The target is a bacterial anti-sigma factor antagonist.

Target sequence: MEITQEKQDSINILSLQGRLDVSTSGSLDEKLTSLAEAGEVKVLVDCRELDYISSAGLRVLLSAAKQFKKQSGSIALATLNPNVKQVFEISGFTSIFPIYATREEALQALS

Starting minibinder sequence: HEEHEEDGEFSEKVKAAFREIFQAILWNDDTDEEIMEALDPIIRLLQKGKHKEVIENIEEVAEKYGGEEVKDVLEFLKKLQ

Predicted complex (target, then binder):
């Protein structure tokens, strides 16, 4: 899995490519933890190229959401494919994360 | 009947039942790696669109790990088969 990071205004955008599973979730966890430590807690996770997510990946995102909330930040997801989106809907993540159909909608909501 | 839970989309009632089971099992602070590993086959089947197999597997996991909190939703899911 590859993670690319860019920043638009005050929003850090993490673009995920490939599979978010037990072998790759540590990289995302480190990135989100580093952002929280730096106070950079407006984050969009762009999932356009995310093909798969496991329970380990879900827990990393949940942990980040809890931490960002403590810091008055926000984390959103965008561009989930239908198969990955069902995981978020069924696991209850839609009640924790705003999920947007497009990156542009997510950036608007975070700004 | 108003809803159908076939190989297409899950109904809102089925989605709510799954959320209760996932929250009781996965998001508990005391949940360990064994329970997380038990959920991974379900998460994989979801992403393959194997909706009937999802229901069957989540019922087994809910019976084993869900406790009394998921009893009513588990009975609901069993009636769909």
């Amino acid at each position: 899995m590859e993670i690319t990071q860019e920043k638009q205004d005050s929003i850090n955008i993490l673009s995920l490519q490939g599979r978010l599973d037990v072998s790759t979730s540590g990289s995302l966890d480190e990135k989100l933890t580093s952002l929280a430590e730096a106070g950079e807690v407006k984050v969009l996770v762009d999932c356009r190229e995310l093909d798969y997510i496991s329970s380990a990946g879900l827990r990393v995102l949940l942990s980040a959401a809890k931490q960002f909330k403590k810091q008055s930040g926000s984390i959103a997801l965008a561009t989930l494919n239908p198969n990955v989106k069902q995981v978020f809907e069924i696991s209850g993540f839609t009640s924790i994360f705003p999920i947007y159909a497009t990156r542009e909608e997510a950036l608007q909501a975070l700004s | 009947h108003e809803e159908h839970e076939e190989d297409g989309e899950f109904s809102e009632k089925v989605k709510a039942a799954f959320r209760e089971i996932f929250q009781a099992i996965l998001w508990n602070d005391d949940t360990d790696e064994e329970i997380m590993e038990a959920l991974d086959p379900i998460i994989r089947l979801l992403q393959k669109g194997k909706h009937k197999e999802v229901i069957e597997n989540i019922e087994e996991v809910a019976e084993k790990y869900g406790g009394e909190e998921v009893k009513d939703v588990l009975e609901f899911l069993k009636k769909l088969q």

All structures and changes in binding here are computed predictions, not laboratory measurements.

What does Q23Y do to the starting binder? Computed binding stays about level. The glutamine, in the binder's first helix, only grazes target S95, and the tyrosine finds no lasting partner. The starting design remains the baseline.

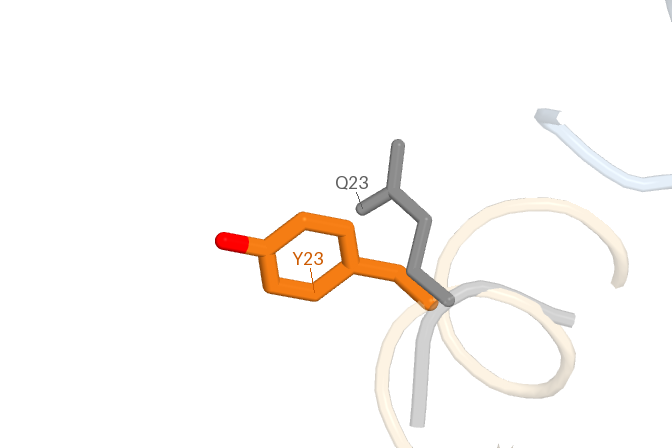
Q23Y with the old binder overlaid on the new pose, the old side chain gray and the new one orange; target residues, blue in these close-ups, are too distant to appear. These views use one predicted model apiece and draw its polar contacts as dashes; the text goes by what most predictions agree on, which may be fewer bonds.

How does R19K/T31V/M36H fare? The modelled interaction gets much stronger, and this becomes the baseline. In the first helix, K19 keeps the arginine's backbone hydrogen bond to target I90. In the following loop, V31 rests against target R59, which threonine hardly reached. In the second helix, H36 covers target S55, A56 and R59 as methionine did, but hydrogen-bonds to S55 through its side chain instead of its backbone. Better packing and polar pairing may both help, though no single mutation can be credited.

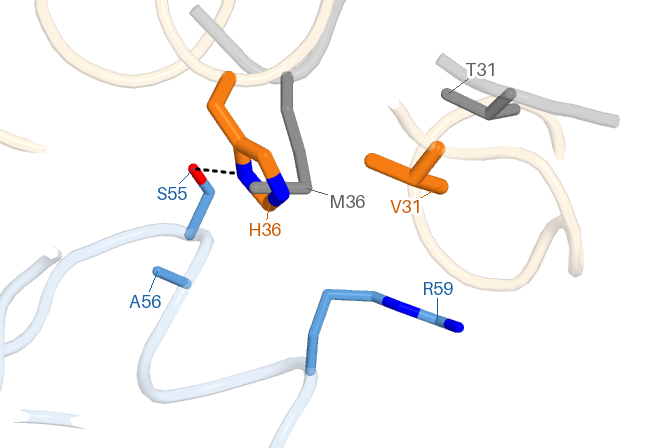
M36H and T31V beside target S55, A56 and R59.

What happens with L26V? Computed binding goes down sharply, so L26 stays. From the first helix, the leucine reaches target S55, L58, R59 and F93, and its backbone hydrogen-bonds to R59. Valine retains only F93, and the nearby salt bridge from binder D29 to target K66 disappears. The shorter side chain probably cannot span this patch.

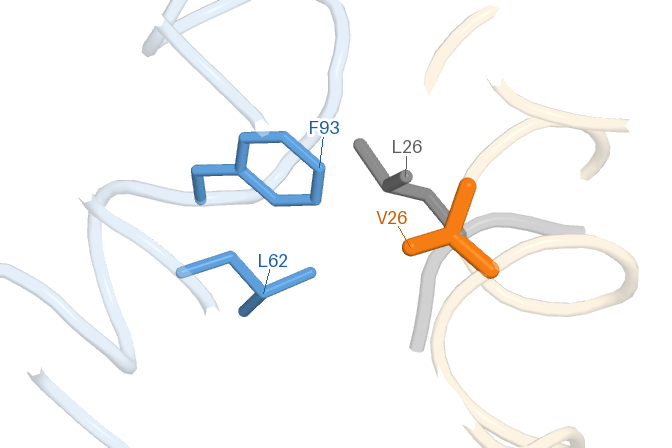
L26V near target L62 and F93, with the old binder overlaid on the new pose.

How about F22V, one helical turn earlier? The modelled interface deteriorates badly, and the baseline stands. Phenylalanine lies against target I90 and S91, whereas valine just brushes S91. Binder K19 and L26 also lose their backbone hydrogen bonds to the target, suggesting that a side chain this small leaves the helix poorly seated.

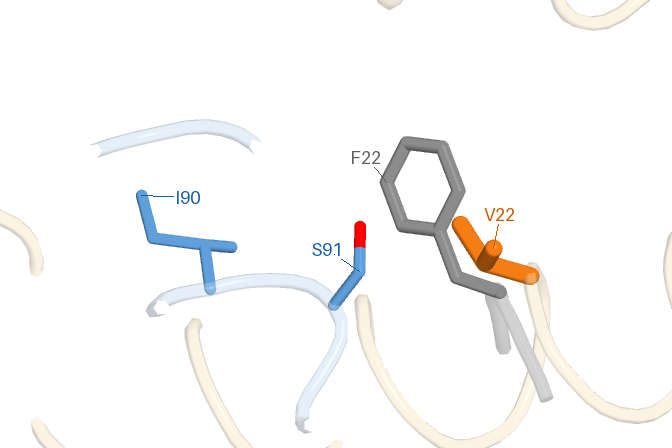
F22V with target I90 and S91.

What comes of L46F in the second helix? It is inferior by the score and is dropped. Leucine touches target Q86, V87 and I90. Phenylalanine loses V87, while binder F10, K15 and K19 lose contacts with I90. The rigid ring may fit this crowded spot less well than an aliphatic chain.

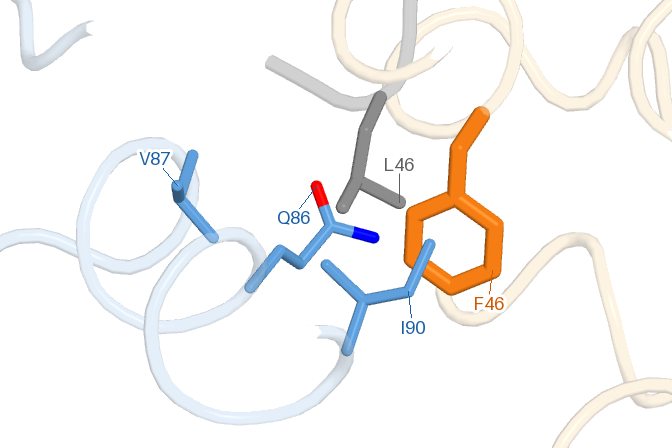
L46F with target Q86, V87 and I90.

Where does H36S/L46M/L74D lead? The modelled interaction gets weaker, and none of the mutations is kept. Serine gives up the histidine's packing against target S55 and A56, though its backbone hydrogen-bonds to S55. M46 holds target V87 and I90 but loses Q86. Position 74, in the fourth helix, is off the interface, where a new charge could still disturb the fold. The blame cannot be divided among them.

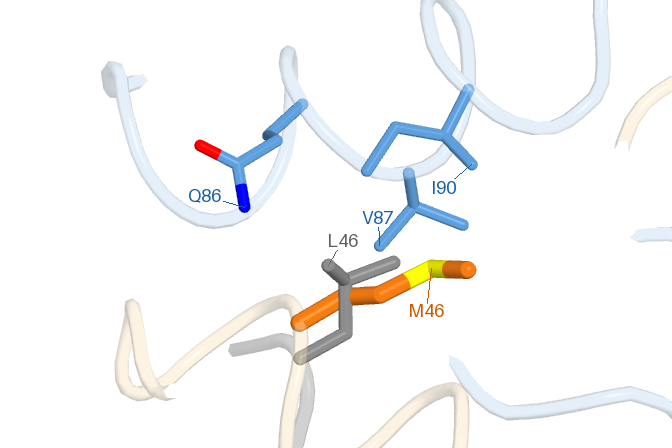
L46M alongside target Q86, V87 and I90.

What is the effect of N28P, in the loop after the first helix? Computed binding hardly moves, and the baseline is unchanged. Both residues hydrogen-bond to target R59 through the backbone. Proline still has a carbonyl to offer, which may be why the swap is tolerated.

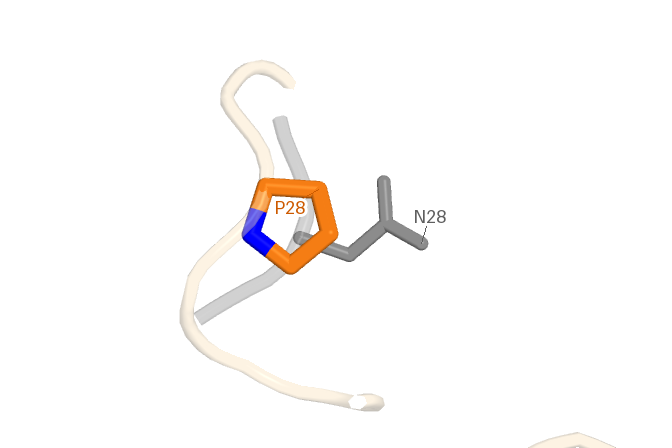
N28P, with no target residue near enough to be drawn.

What does Q47K bring to the second helix? Computed binding goes up, making this the new baseline. Glutamine touches target Y52, I53, N83 and V87, with hydrogen bonds involving I53 and N83. Lysine instead hydrogen-bonds to N83 and lies along Q86 and I90, a job suited to its long hydrocarbon stem and polar tip. Binder F22 also gains target S55 and L58, so some of the benefit may come from a shift in how the binder sits.

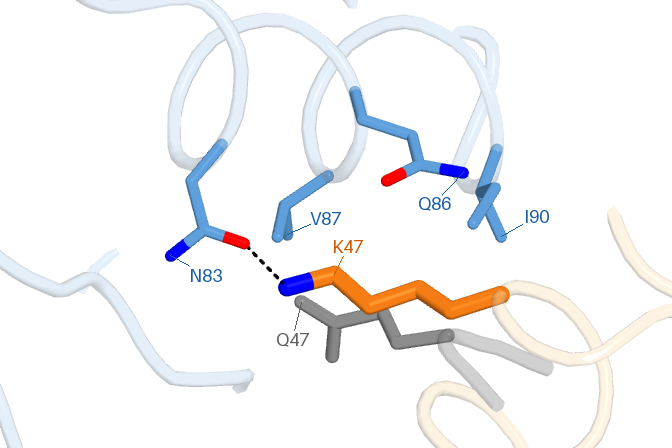
Q47K with target N83, Q86, V87 and I90, the old binder overlaid on the new pose.

How does the binder respond to F18S/K19N/D29G? The design is far inferior by the score and is discarded. Serine loses the contact between F18 and target I90. N19 also lets go of I90, although it hydrogen-bonds to the backbone of target G92. Glycine in the loop removes the salt bridge to target K66. Uncovering hydrophobic I90 is a plausible cost, but these effects are entangled.

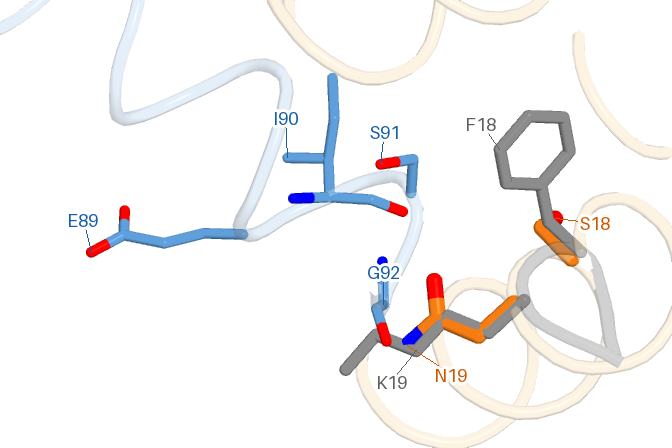
K19N and F18S near target E89, I90, S91 and G92.

What about F18V by itself? Computed binding drops steeply, so F18 remains. Valine scarcely reaches target I90, binder K19 loses I90 too, and F22 comes away from target S55 and L58. In this baseline, the ring appears to help position its neighbours in the first helix.

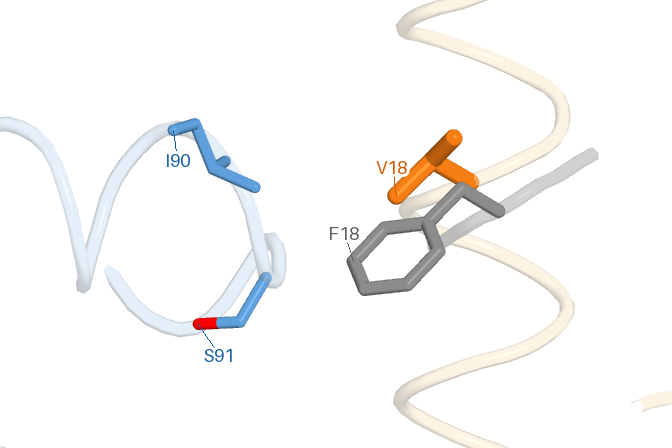
F18V with target I90 and S91.

What follows from D29R/V31T/L39I? The modelled interface deteriorates, and the baseline holds. Arginine trades the salt bridge with target K66 for a backbone hydrogen bond to target R59, bringing positive charge to an already positive patch. T31 loses the valine's backbone hydrogen bond to R59, and I39, in the second helix, largely withdraws from target S55. Any of these could contribute.

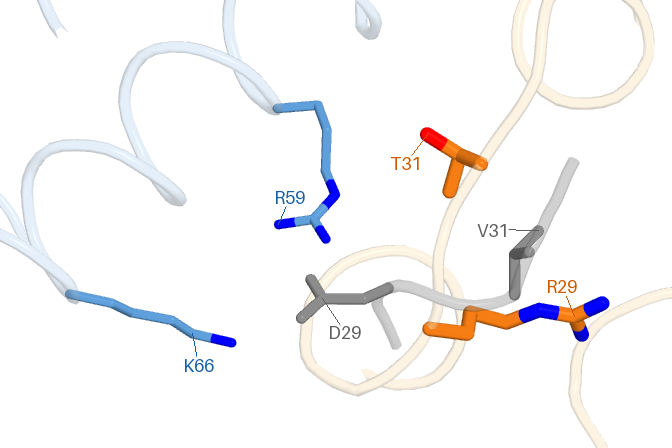
D29R and V31T near target R59 and K66.

How does W27D play out at the end of the first helix? The modelled interaction gets far weaker, and the mutation is rejected. Tryptophan lies against target L62 and K66. Aspartate forms a salt bridge with K66 but leaves L62 behind, while binder F18 and F22 lose target I90 and F93, respectively. The charge pair apparently cannot make up for the missing hydrophobic cover.

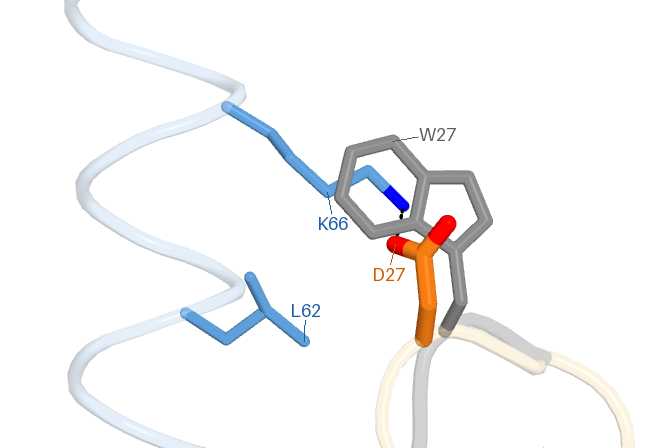
W27D with target L62 and K66.

What does D40P/I43S/K47E do to the second helix? Computed binding falls a long way, and the design is set aside. The complex is too uncertain for new contacts to be read. In the baseline, D40 hydrogen-bonds to both the side chain and backbone of target S55, I43 lightly meets S55, V87 and I90, and K47 bonds to N83. Proline cannot replace the aspartate's bonds and may distort the helix, but the smaller residue at 43 and the reversed charge at 47 are suspects too.

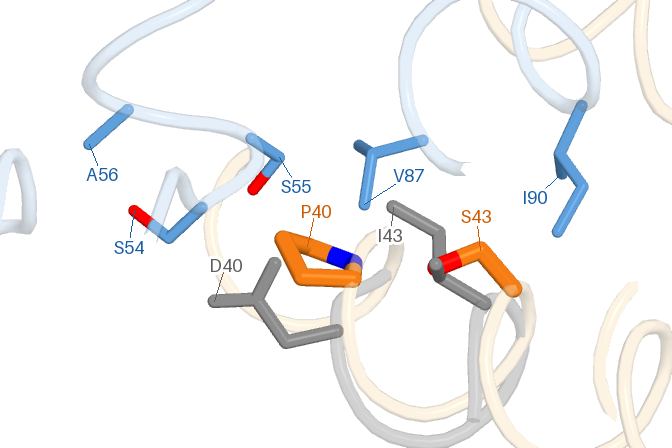
D40P and I43S, laid onto the earlier design's pose, with target S54, S55, A56, V87 and I90.

And K19Y/L26Q/L46K? This design is much inferior by the score, so the baseline stays. Again, no reliable arrangement emerges. The mutations put a bulky ring where K19 meets target I90, S91 and G92, and polar residues where leucines meet target R59 and I90. Crowding and lost hydrophobic packing are both possible explanations.

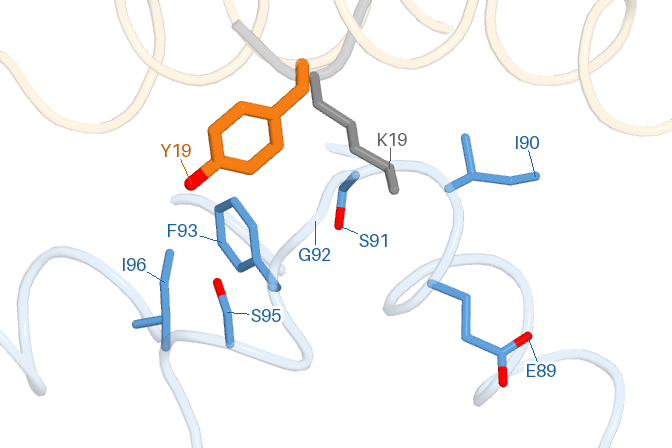
K19Y, laid onto the earlier design's pose, near target E89 through F93, S95 and I96.

What happens when Q23Y/W27S/L46M are combined? The modelled interface improves, and all three are carried forward. Y23 exchanges the glutamine's hydrogen bonds to the backbone of target S91 and G92 for packing against L62 and I96. S27 leaves L62 and hydrogen-bonds to target K66, M46 keeps target I90, and binder D29 loses its salt bridge.

Tyrosine may be taking over the hydrophobic patch that tryptophan vacates. That would fit Q23Y doing little while W27 is present, and W27D doing poorly with no replacement to cover L62. It remains an inference, since the mutations arrive together on a baseline that has changed since Q23Y was tried alone.

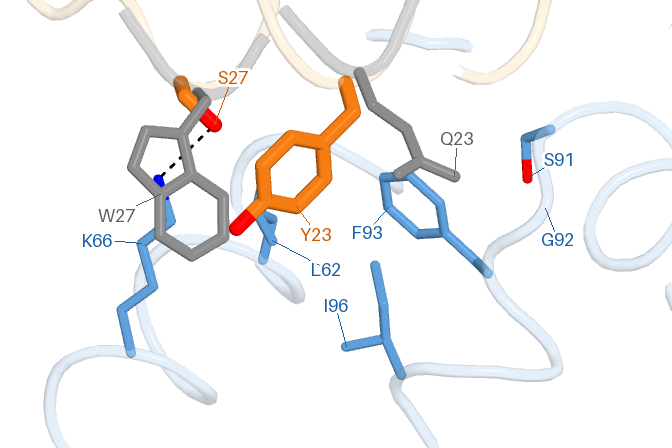
Q23Y and W27S with target L62, K66, S91, G92, F93 and I96.

Where does F22I/I55L/K64R land? It is about equal by the score and is not adopted. Of the phenylalanine's partners, target S55, L58, S91 and F93, isoleucine keeps only S91. Binder positions 55 and 64, in the third helix, stay off the interface. New contacts from binder I43 to target S55 and K47 to target Q86 and V87 may compensate. Despite the F22V result, a ring at 22 is not always required.

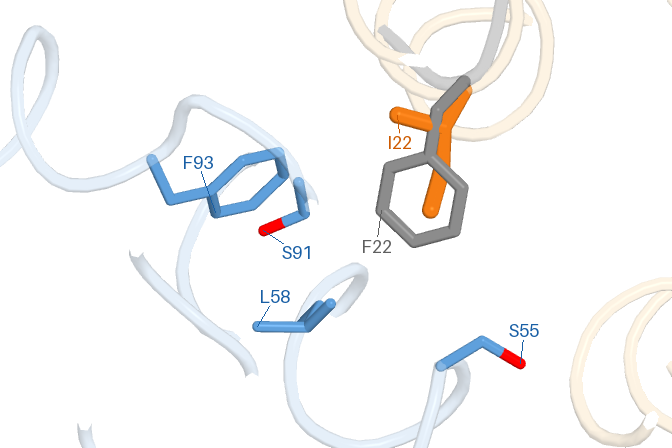
F22I with target S55, L58, S91 and F93.

What is the result of K19M/D29E/L39A? Computed binding goes down, leaving the baseline in place. Methionine keeps the lysine's contacts with target I90, S91 and G92, and E29 is as marginal at target R59 as D29 is. Alanine loses most of the contact between L39 and target S55, while binder F22 slips off target L58, S91 and F93. Reduced packing may explain the decline, though no mutation is isolated.

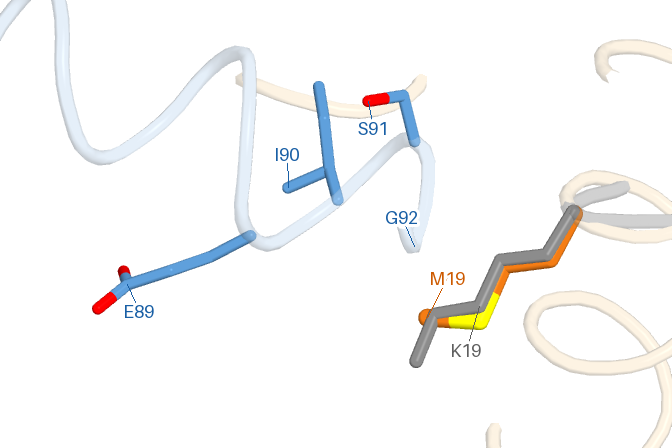
K19M near target E89, I90, S91 and G92.

How does E9D/F18V/F76L compare? The modelled interaction is essentially unchanged, and the baseline is retained. Binder positions 9 and 76, in the first and fourth helices, have no persistent target partner. V18 again nearly loses target I90, with the same losses at binder K19 and F22 as before. The contacts do not explain why there is no comparable penalty here, but both the baseline and the accompanying mutations differ.

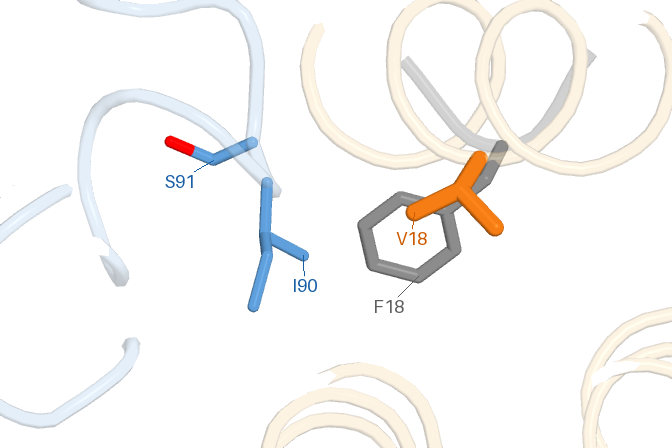
F18V beside target I90 and S91.

The best design overall carries R19K/Q23Y/W27S/T31V/M36H/L46M/Q47K. Its computed binding is far above that of the start, and its interface is predicted with confidence.

Final sequence: HEEHEEDGEFSEKVKAAFKEIFYAILSNDDVDEEIHEALDPIIRLMKKGKHKEVIENIEEVAEKYGGEEVKDVLEFLKKLQ

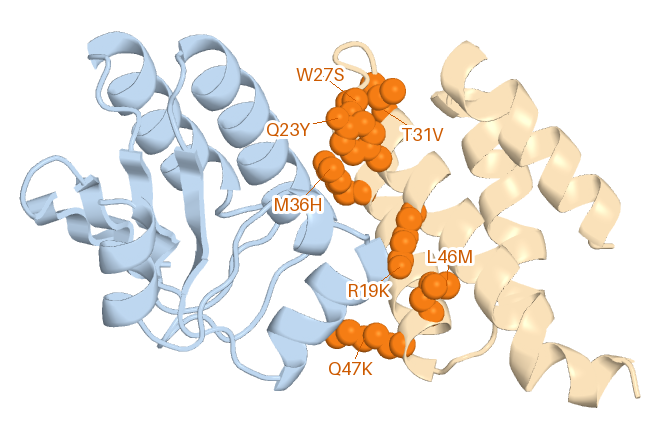
The final complex, with the target pale blue, the binder pale orange and side chains that differ from the start as orange spheres.

So what does this target want? The predictions favor substantial hydrophobic side chains along the binder's first helix: F18 against target I90, F22 among S55, L58, S91 and F93, and L26 against L58 and R59. Valine is costly at each position when tried alone, although smaller residues at 18 and 22 are tolerated in some combinations. Target L62 seems to need an aromatic cover, supplied by either W27 or, in the best design, Y23 alongside a small, polar S27 that bonds to K66.

Around target S55, the favored arrangement combines hydrogen bonds from binder H36 and D40 with packing from L39, though the support comes from grouped mutations. Target I90 is also flanked by K19 and by position 46, where leucine or methionine looks preferable to phenylalanine. Lysine at 47 is favored over glutamine, reaching target N83 and Q86. The binder's loop meets target R59 through backbone hydrogen bonds at 28 and 31, and accepts proline at 28.

The predictions argue against trading hydrophobic cover for a salt bridge to K66, which the best design does without, and against stripping several contacts from the second helix at once. They also favor judging each mutation together with its neighbours, since the same side chain can fare differently on a different baseline.